The target is a head-tail adaptor protein from metagenomes.

Target sequence: MTFATLLTDTCTTERYTEGARDNYGKPAPTWADNLVDEPCRFQTGTGRGIGRAGMEVRVGAKLVVADYLFFIGDVDITEQDRVVSGGVTYEILIVADKQDGGGSHHKECMLKAVR

Starting minibinder sequence: MREEYLRLIKIYKRIIETKEVDDEEMENIYDEFEEKIYKEMPADLVYILEMIKYYNPEDIVMDAKLAIEYIEEDLQ

Backbone model:
């Protein structure tokens, strides 16, 4: 059994790309699939030690309360990506790279649902 | 490591039986693990236990059962 066995949810990640330029030369942002049907795990963080303070993420001068703590393998995911699961799109507030003695082990993210 | 593993198994078995978590007990054992034990555990097991620390209530029995299985596999 391994850490990956606990990744029982699935998601698709999308990556920001520059789209075609308009008549004034400004690129239009587009989102392209990056990871498809990727194993992951969403948690609301109701156990002891998480609380409201544990779900807060500093974004510039403000604190944002994340909706989920999110676990995924050692995959290519960044804060400029977003997560889609169950028809909901999530903004990635932070990506933490969890290390072991040989390098990256997995990624943990804090997510905020886009409304 | 054997005594620490048996303590974890006992805690997780109680969670399976009662479907409740003793938050003070859980906090105390995890603090002990952070200071003294995590360097000796395989990294995969450390991250499994840390994930379970921040559990969803609907998942806690399943997670406790899996935690016992992971710990028993490492005891071998």
């Amino acid at each position: 059994m391994t850490f990956a066995t606990l990744l029982t949810d699935t998601c698709t990640t999308e990556r920001y790309t520059e789209g075609a330029r308009d008549n004034y030369g400004k690129p239009a942002p587009t989102w392209a699939d990056n990871l498809v049907d990727e194993p992951c795990r969403f948690q609301t963080g109701t156990g002891r030690g998480i609380g409201r303070a544990g779900m807060e993420v500093r974004v510039g001068a403000k604190l944002v309360v994340a909706d989920y703590l999110f676990f995924i393998g050692d995959v290519d995911i960044t804060e400029q990506d977003r997560v889609v699961s169950g028809g909901v799109t999530y903004e990635i507030l932070i990506v933490a790279d969890k290390q072991d003695g040989g390098g990256s082990h997995h990624k943990e993210c804090m997510l905020k649902a886009v409304r | 490591m054997r005594e620490e593993y048996l303590r974890l198994i006992k805690i997780y078995k109680r969670i399976i039986e009662t479907k409740e978590v003793d938050d003070e007990e859980m906090e105390n054992i995890y603090d002990e693990f952070e200071e003294k034990i995590y360097k000796e555990m395989p990294a995969d097991l450390v991250y499994i236990l840390e994930m379970i620390k921040y559990y969803n209530p609907e998942d806690i029995v399943m997670d406790a059962k899996l935690a016992i299985e992971y710990i028993e596999e490492d005891l071998q």

All structures here are computed rather than measured, so read every effect on binding as a prediction.

Is predicted binding lower or higher with glutamate in place of the binder's Asp23 and tryptophan in place of its Met51? Much lower, and the starting design remains the incumbent. Asp23 only grazes the target's Arg48, but Met51, on helix 3, nestles among the target's Phe3, Leu6, Arg41 and Phe71. The variant cannot be placed reliably on the target. A rigid indole may not fit where flexible methionine does, though this step does not separate the swaps.

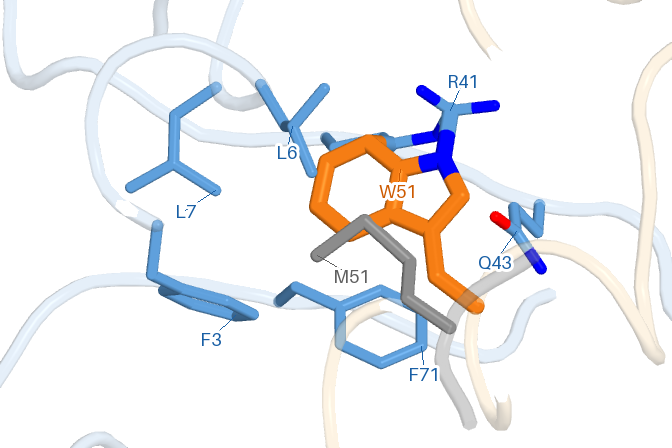
Tryptophan in place of binder Met51, with the old side chain gray, the new one orange, and target residues including Phe3, Leu6, Arg41 and Phe71 blue. Each close-up shows one of several predicted models, with close polar atoms joined by dashes; the text goes by what most predictions agree on, which may be fewer bonds.

Does a binder with glutamine in place of Glu27 and leucine in place of Tyr70 retain, exceed or fall short of the incumbent's predicted binding? It falls short. Glu27, on helix 2, forms a salt bridge with the target's Arg48, while Tyr70, on helix 4, lies against the target's Met1, Thr2 and Leu6 and hydrogen-bonds to the Thr2 backbone. No dependable pose emerges, so the missing charge, the missing ring or both could be responsible.

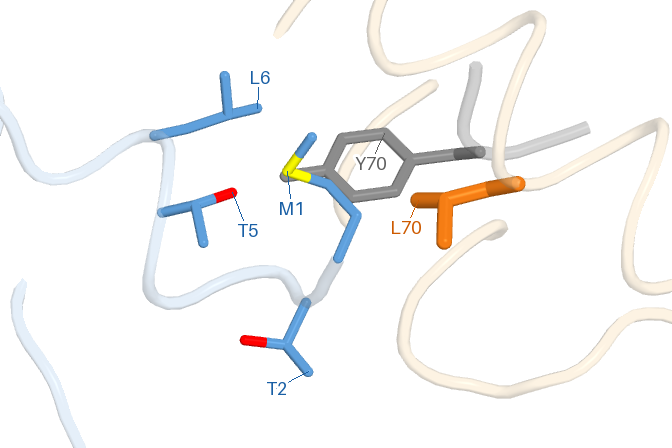
Leucine in place of binder Tyr70, beside target Met1, Thr2, Thr5 and Leu6.

What happens to the binder's modelled affinity with tyrosine in place of Glu27 and asparagine in place of Tyr47? It decreases sharply. Tyr47, on helix 3, touches the target's Phe3, Lys98, Gln99, His105 and His106 and hydrogen-bonds to the Gln99 backbone. The variant's position is uncertain, but asparagine is probably too short to span that surface, and the other swap removes the charge facing the target's Arg48.

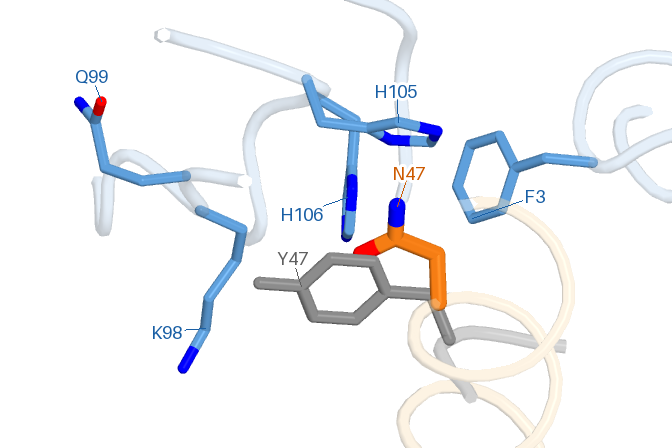
Asparagine in place of binder Tyr47, with target Phe3, Lys98, Gln99, His105 and His106.

Are glutamine in place of the binder's Glu27 and glutamine in place of its Met51 likely to strengthen binding? No, they are predicted to weaken it. Glutamine has roughly methionine's reach, but would bring a polar amide against the target's greasy Phe3, Leu6 and Phe71. That may be costly, as may neutralizing Glu27, and there is no trustworthy pose to decide between them.

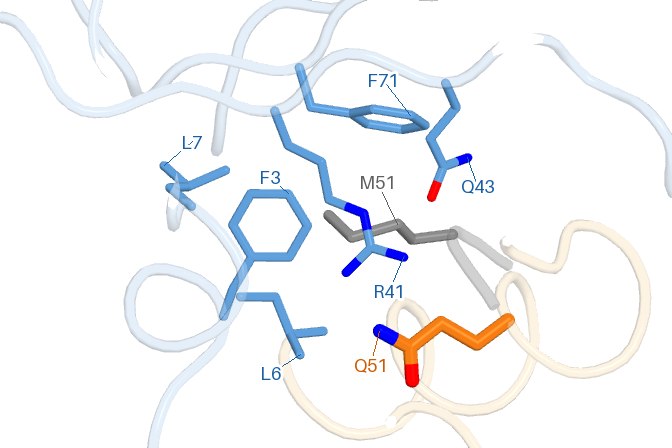
Glutamine in place of binder Met51, laid onto the earlier design's pose near target Phe3, Leu6 and Phe71.

Should we expect glutamine in place of the binder's Asn56 and tryptophan in place of its Asp63 to leave binding intact, or change it? Expect a large change for the worse. Asn56, in a loop, hydrogen-bonds to the backbone and side chain of the target's Thr44, and Asp63, on helix 4, pairs with the target's Arg41. The variant finds no convincing placement. A longer amide might overshoot its partners, and tryptophan cannot form a salt bridge.

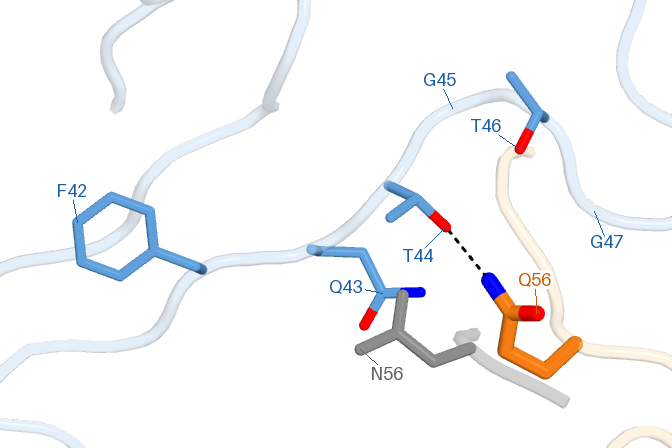
Glutamine in place of binder Asn56, alongside the target stretch from Phe42 to Gly47.

Do lysine in place of Glu69 and valine in place of Tyr70 undermine what the incumbent does well? No, predicted binding keeps pace, though the swaps are not carried forward. Both helix 4 positions still touch the target's Met1, while valine gives up the tyrosine's contacts with the target's Thr2 and Leu6. This end of the helix seems tolerant, which casts some suspicion on the Glu27 swap that earlier accompanied leucine here.

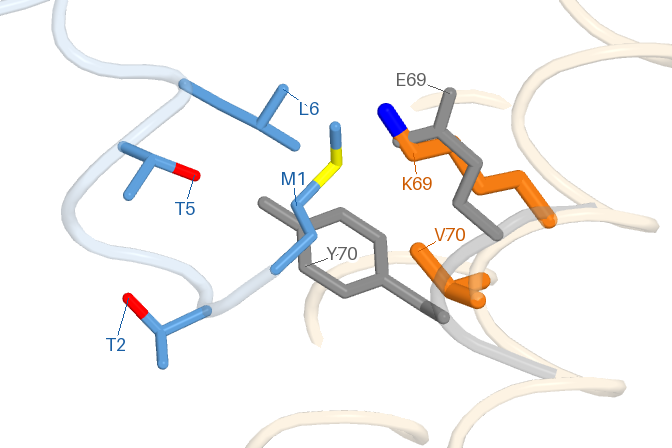
Valine in place of binder Tyr70 and lysine in place of Glu69, with target Met1, Thr2, Thr5 and Leu6.

Is computed binding lower or higher with histidine in place of the binder's Asp44 and asparagine in place of its Glu69? Far lower. Asp44, on helix 3, hydrogen-bonds to the target's Phe3 backbone and His105, a job suited to a compact carboxylate. Glu69 merely rests on the target's Met1 and has already tolerated a swap. Histidine is therefore the likelier cause, although the variant's contacts cannot be read with confidence.

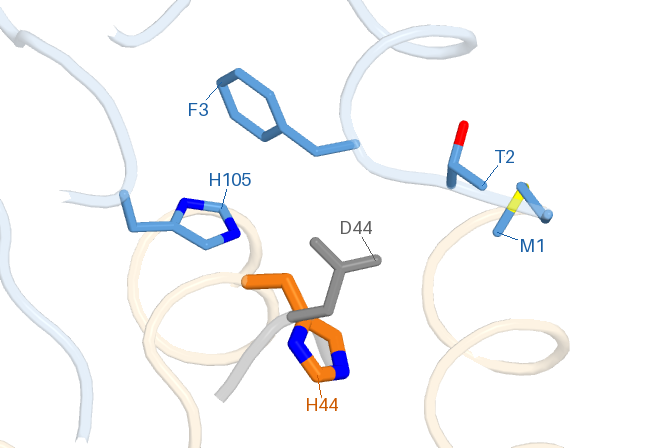
Histidine in place of binder Asp44, near target Met1, Thr2, Phe3 and His105.

Does a binder with tryptophan in place of Tyr47 and lysine in place of Asp63 match, exceed or fall short of the incumbent? Its predicted binding falls far short, and its pose is unresolved. Tryptophan is aromatic, but bulkier and without the hydroxyl that can bond to the target's Gln99 backbone. Lysine would set a positive charge against the target's Arg41. Either could do the damage.

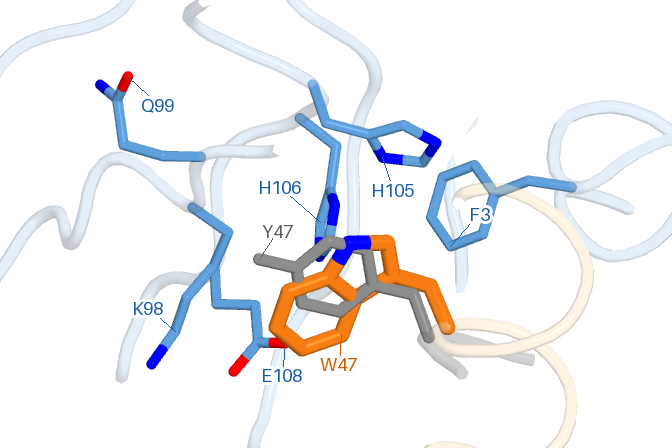
Tryptophan in place of binder Tyr47, with target Phe3, Lys98, Gln99, His105 and His106.

How does the binder's predicted affinity respond to glutamine in place of Tyr47 and aspartate in place of Met51? It drops steeply. Both original side chains cover the target's Phe3, and both replacements are more polar. With no reliable pose, we can only infer that losing the ring and pushing a charge toward a hydrophobic patch spoil the center of the interface.

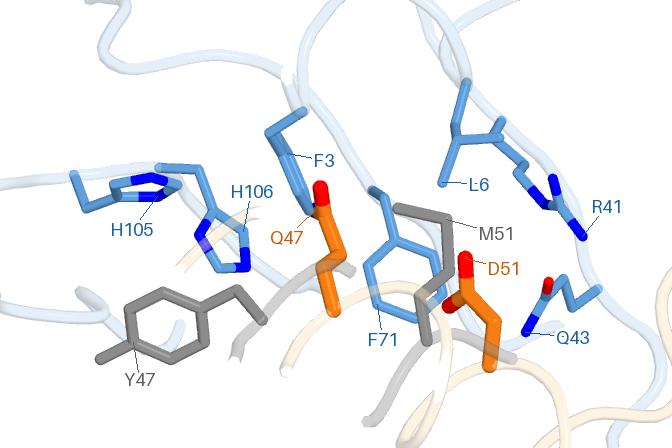
Glutamine in place of binder Tyr47 and aspartate in place of Met51, laid onto the earlier design's pose near target Phe3, Phe71 and His106.

Are glutamate in place of the binder's Pro57 and valine in place of its Leu66 likely to strengthen binding? Yes, that is the prediction, and this variant becomes the incumbent. Leu66 touches only the target's Met1, whereas Val66 also reaches its Thr5 and Leu6. The binder's Asp59 gains a salt bridge to target Arg41 and its Met62 meets target Thr8, though its Tyr70 leaves target Leu6. Position 57 makes no lasting contact either way. Together, the swaps may let helix 4 settle more snugly.

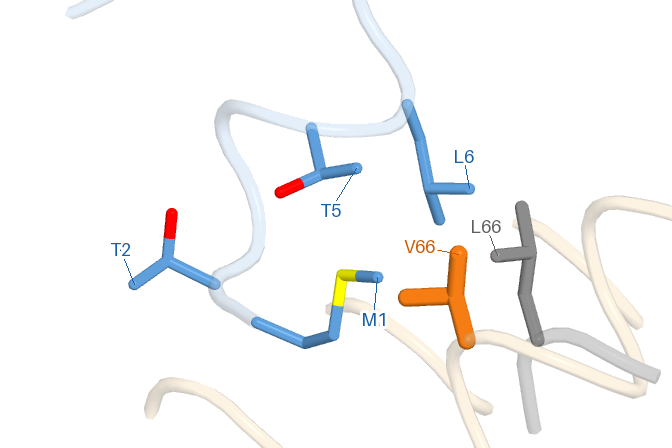
Valine in place of binder Leu66, beside target Met1, Thr2, Thr5 and Leu6.

Should we expect glutamate in place of the binder's Tyr47 and tryptophan in place of its Val66 to preserve binding or change it? The modelled change is for the worse. Glu47 still touches the target's Phe3, His105 and His106, but loses Lys98 and Gln99 and sits near the like charge of target Glu108. Trp66 holds only target Leu6, and the binder's new Asp59 and Met62 contacts vanish. Repulsion and bulk may both contribute.

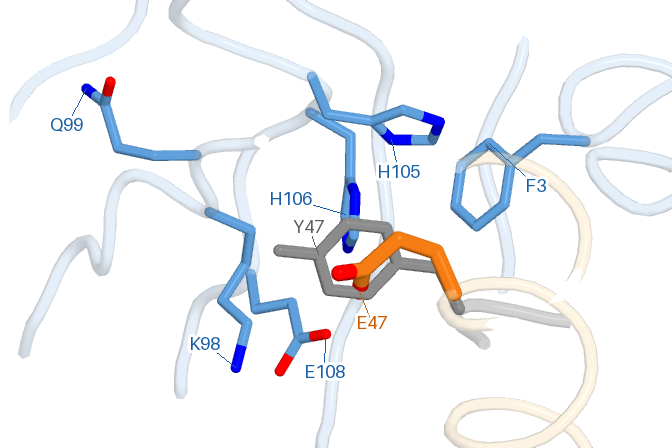
Glutamate in place of binder Tyr47, with target Phe3, His105, His106 and Glu108.

Do phenylalanine in place of Tyr54 and tryptophan in place of Asp63 undermine the incumbent's predicted binding? Yes, severely. In the binder's loop, Phe54 keeps target Ile50 but loses target Gly51 and a backbone hydrogen bond to target Gln43. Nearby binder Asn56 loses its bonds to the backbone of the target's Phe42 and Thr44. Trp63 leans on target Arg41 without a salt bridge. Both steps containing Trp63 fare badly, but both also alter the loop, so the cause stays open.

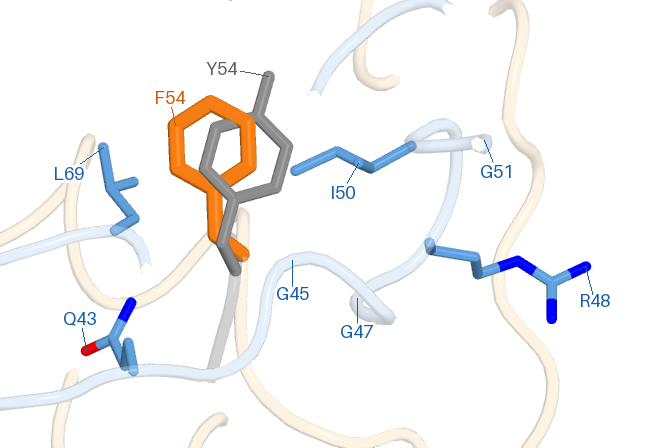
Phenylalanine in place of binder Tyr54, near target Gln43, Ile50, Gly51 and Leu69.

Is modelled binding lower or higher with valine in place of the binder's Tyr47 and threonine in place of its Asp63? Lower. Val47 contacts the target's Phe3, Phe71 and His106, but no longer reaches Lys98, Gln99 or His105. Thr63 offers target Arg41 a hydrogen bond instead of a salt bridge. Each replacement appears to do only part of the original's job.

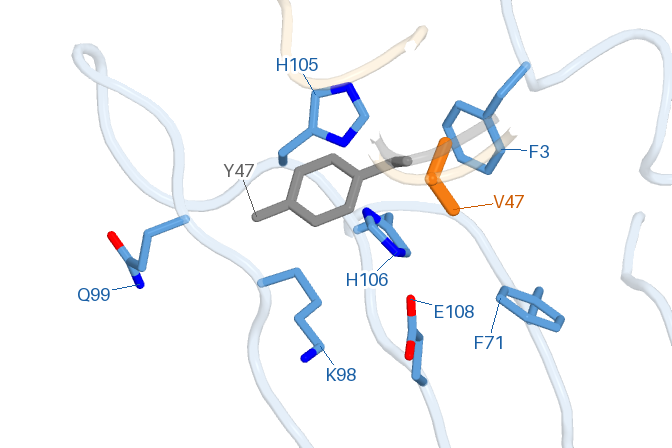
Valine in place of binder Tyr47, with target Phe3, Phe71, Gln99 and His106.

Does a binder with leucine in place of Lys53 and asparagine in place of Asp59 retain, exceed or fall short of the incumbent's computed binding? It exceeds it and takes over. Lys53, on helix 3, has no steady partner, while Leu53 lies against target Arg48 and shares a backbone hydrogen bond with it. Asn59 still touches target Arg41 without the salt bridge, and binder Glu50 gains one with target Lys98. Removing a positive charge near an arginine plausibly helps, but neither swap is tested alone.

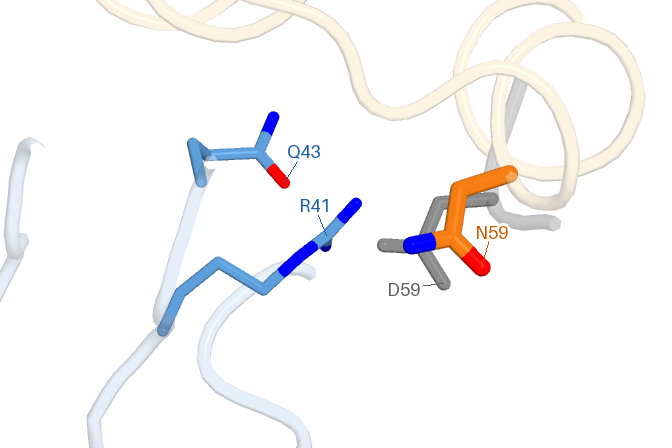
Asparagine in place of binder Asp59, beside target Arg41 and Gln43.

What do histidine in place of Asp23 and serine in place of Tyr47 do to the binder's predicted affinity? They reduce it greatly. His23 loses the aspartate's contact with target Gly47. Ser47 touches the target's Phe3 and Phe71 and hydrogen-bonds to His106, but gives up Lys98, Gln99 and His105. The whole binder shifts, perhaps because serine leaves so much of the ring's space empty.

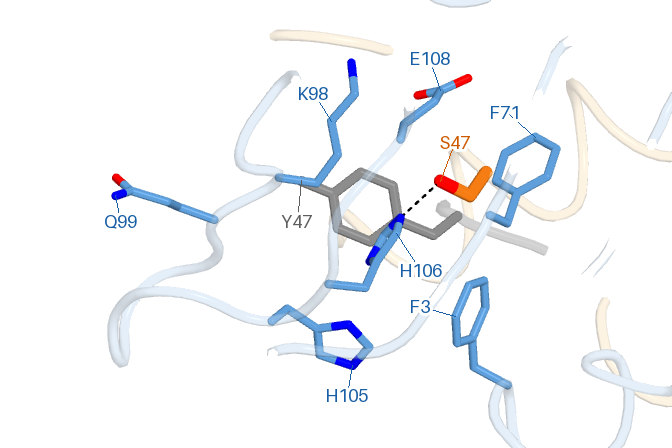
Serine in place of binder Tyr47, with target Phe3, Phe71, His105 and His106.

Are tyrosine in place of the binder's Leu53 and glutamine in place of its Tyr70 likely to strengthen binding? No, it is expected to weaken. Tyr53 loses the leucine's hold on target Arg48, and the bridge from binder Glu50 to target Lys98 disappears. Gln70 trades contact with target Met1 for a hydrogen bond to target Thr2. Since position 70 has tolerated valine, position 53 is the stronger suspect.

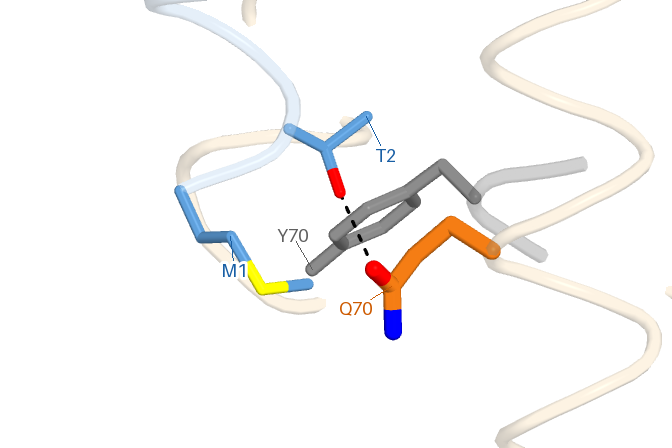
Glutamine in place of binder Tyr70, beside target Met1 and Thr2.

Should we expect glycine in place of the binder's Ala67 and glutamate in place of its Asp74 to leave binding intact, or change it? Expect a change for the better, making this the incumbent. Both sit on helix 4, where position 67 has no steady target contact before or after and the longer Glu74 just brushes target Met1. Elsewhere, binder Tyr38 gains a hydrogen bond to the target's Gln99 backbone. The contacts at the swapped positions do not explain the gain.

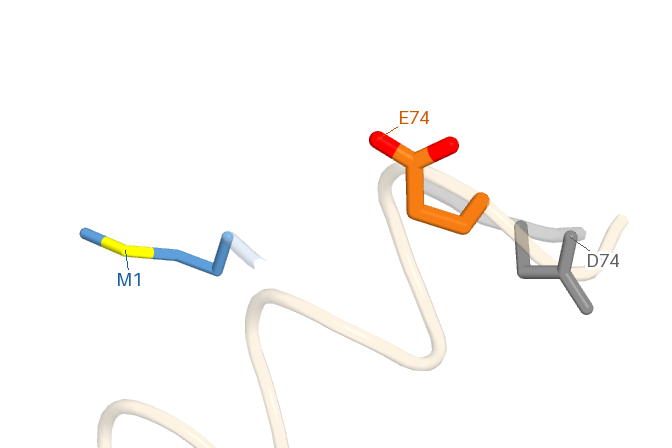
Glutamate in place of binder Asp74, near target Met1.

Do lysine in place of Glu58 and valine in place of Ile60 undermine what the incumbent does well? Yes, predicted binding is far weaker. Neither helix 4 position steadily touches the target in either design, yet binder Tyr38 loses target Gln99 and binder Asp23 loses target Gly47. The cause may be indirect, perhaps a change in the binder's own packing or charge.

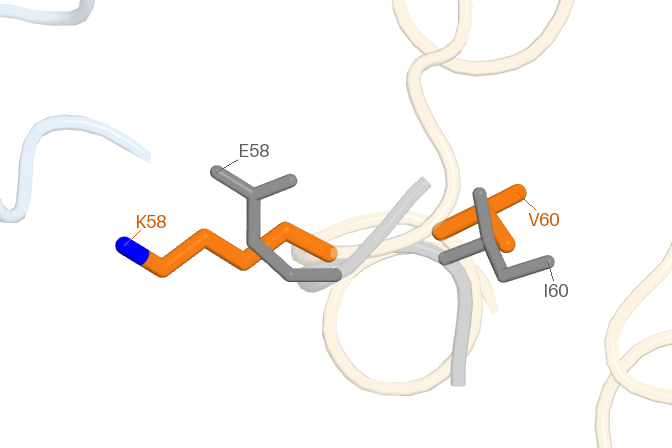
Lysine in place of binder Glu58 and valine in place of Ile60, with no target residue close enough to draw.

Which design comes out best? It is the one carrying glutamate in place of Pro57, valine in place of Leu66, leucine in place of Lys53, asparagine in place of Asp59, glycine in place of Ala67 and glutamate in place of Asp74. Its predicted binding is far better than the starting design's, and its interface is modelled with confidence.

Final sequence: MREEYLRLIKIYKRIIETKEVDDEEMENIYDEFEEKIYKEMPADLVYILEMILYYNEENIVMDAKVGIEYIEEELQ

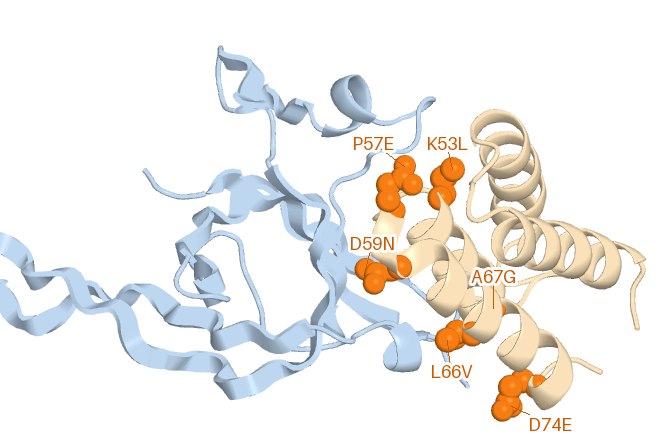
The whole final complex, with the target pale blue, the binder pale orange, and side chains that differ from the start as orange spheres.

So what does this target want from a binder? The predictions favor keeping the center of helix 3: a compact acid at 44 for the target's Phe3 backbone and His105, tyrosine at 47 to span from target Phe3 to Gln99 and the neighboring histidines, and hydrophobic Ile48 and flexible Met51 over the patch around target Phe3 and Leu6. They also favor keeping the binder's Tyr54 and Asn56 along the target's Phe42 to Gly45, its Asp63 opposite target Arg41, and its acids at 23 and 27 near the target's Arg48 loop. Because the swaps come in pairs, each of these preferences is an inference.

The predicted gains come from around that center, in designs with a compact valine at binder position 66 and leucine at 53, although the leucine's contact with target Arg48 does not persist in the final model. Binder positions 69 and 70 appear to allow some variety. The predictions disfavor shrinking or enlarging the binder's Tyr47, putting bulk or polarity at 51, and removing the negative charge at 44 or 63. They also counsel care at binder positions 58 and 60, where swaps can be costly even without a steady target contact.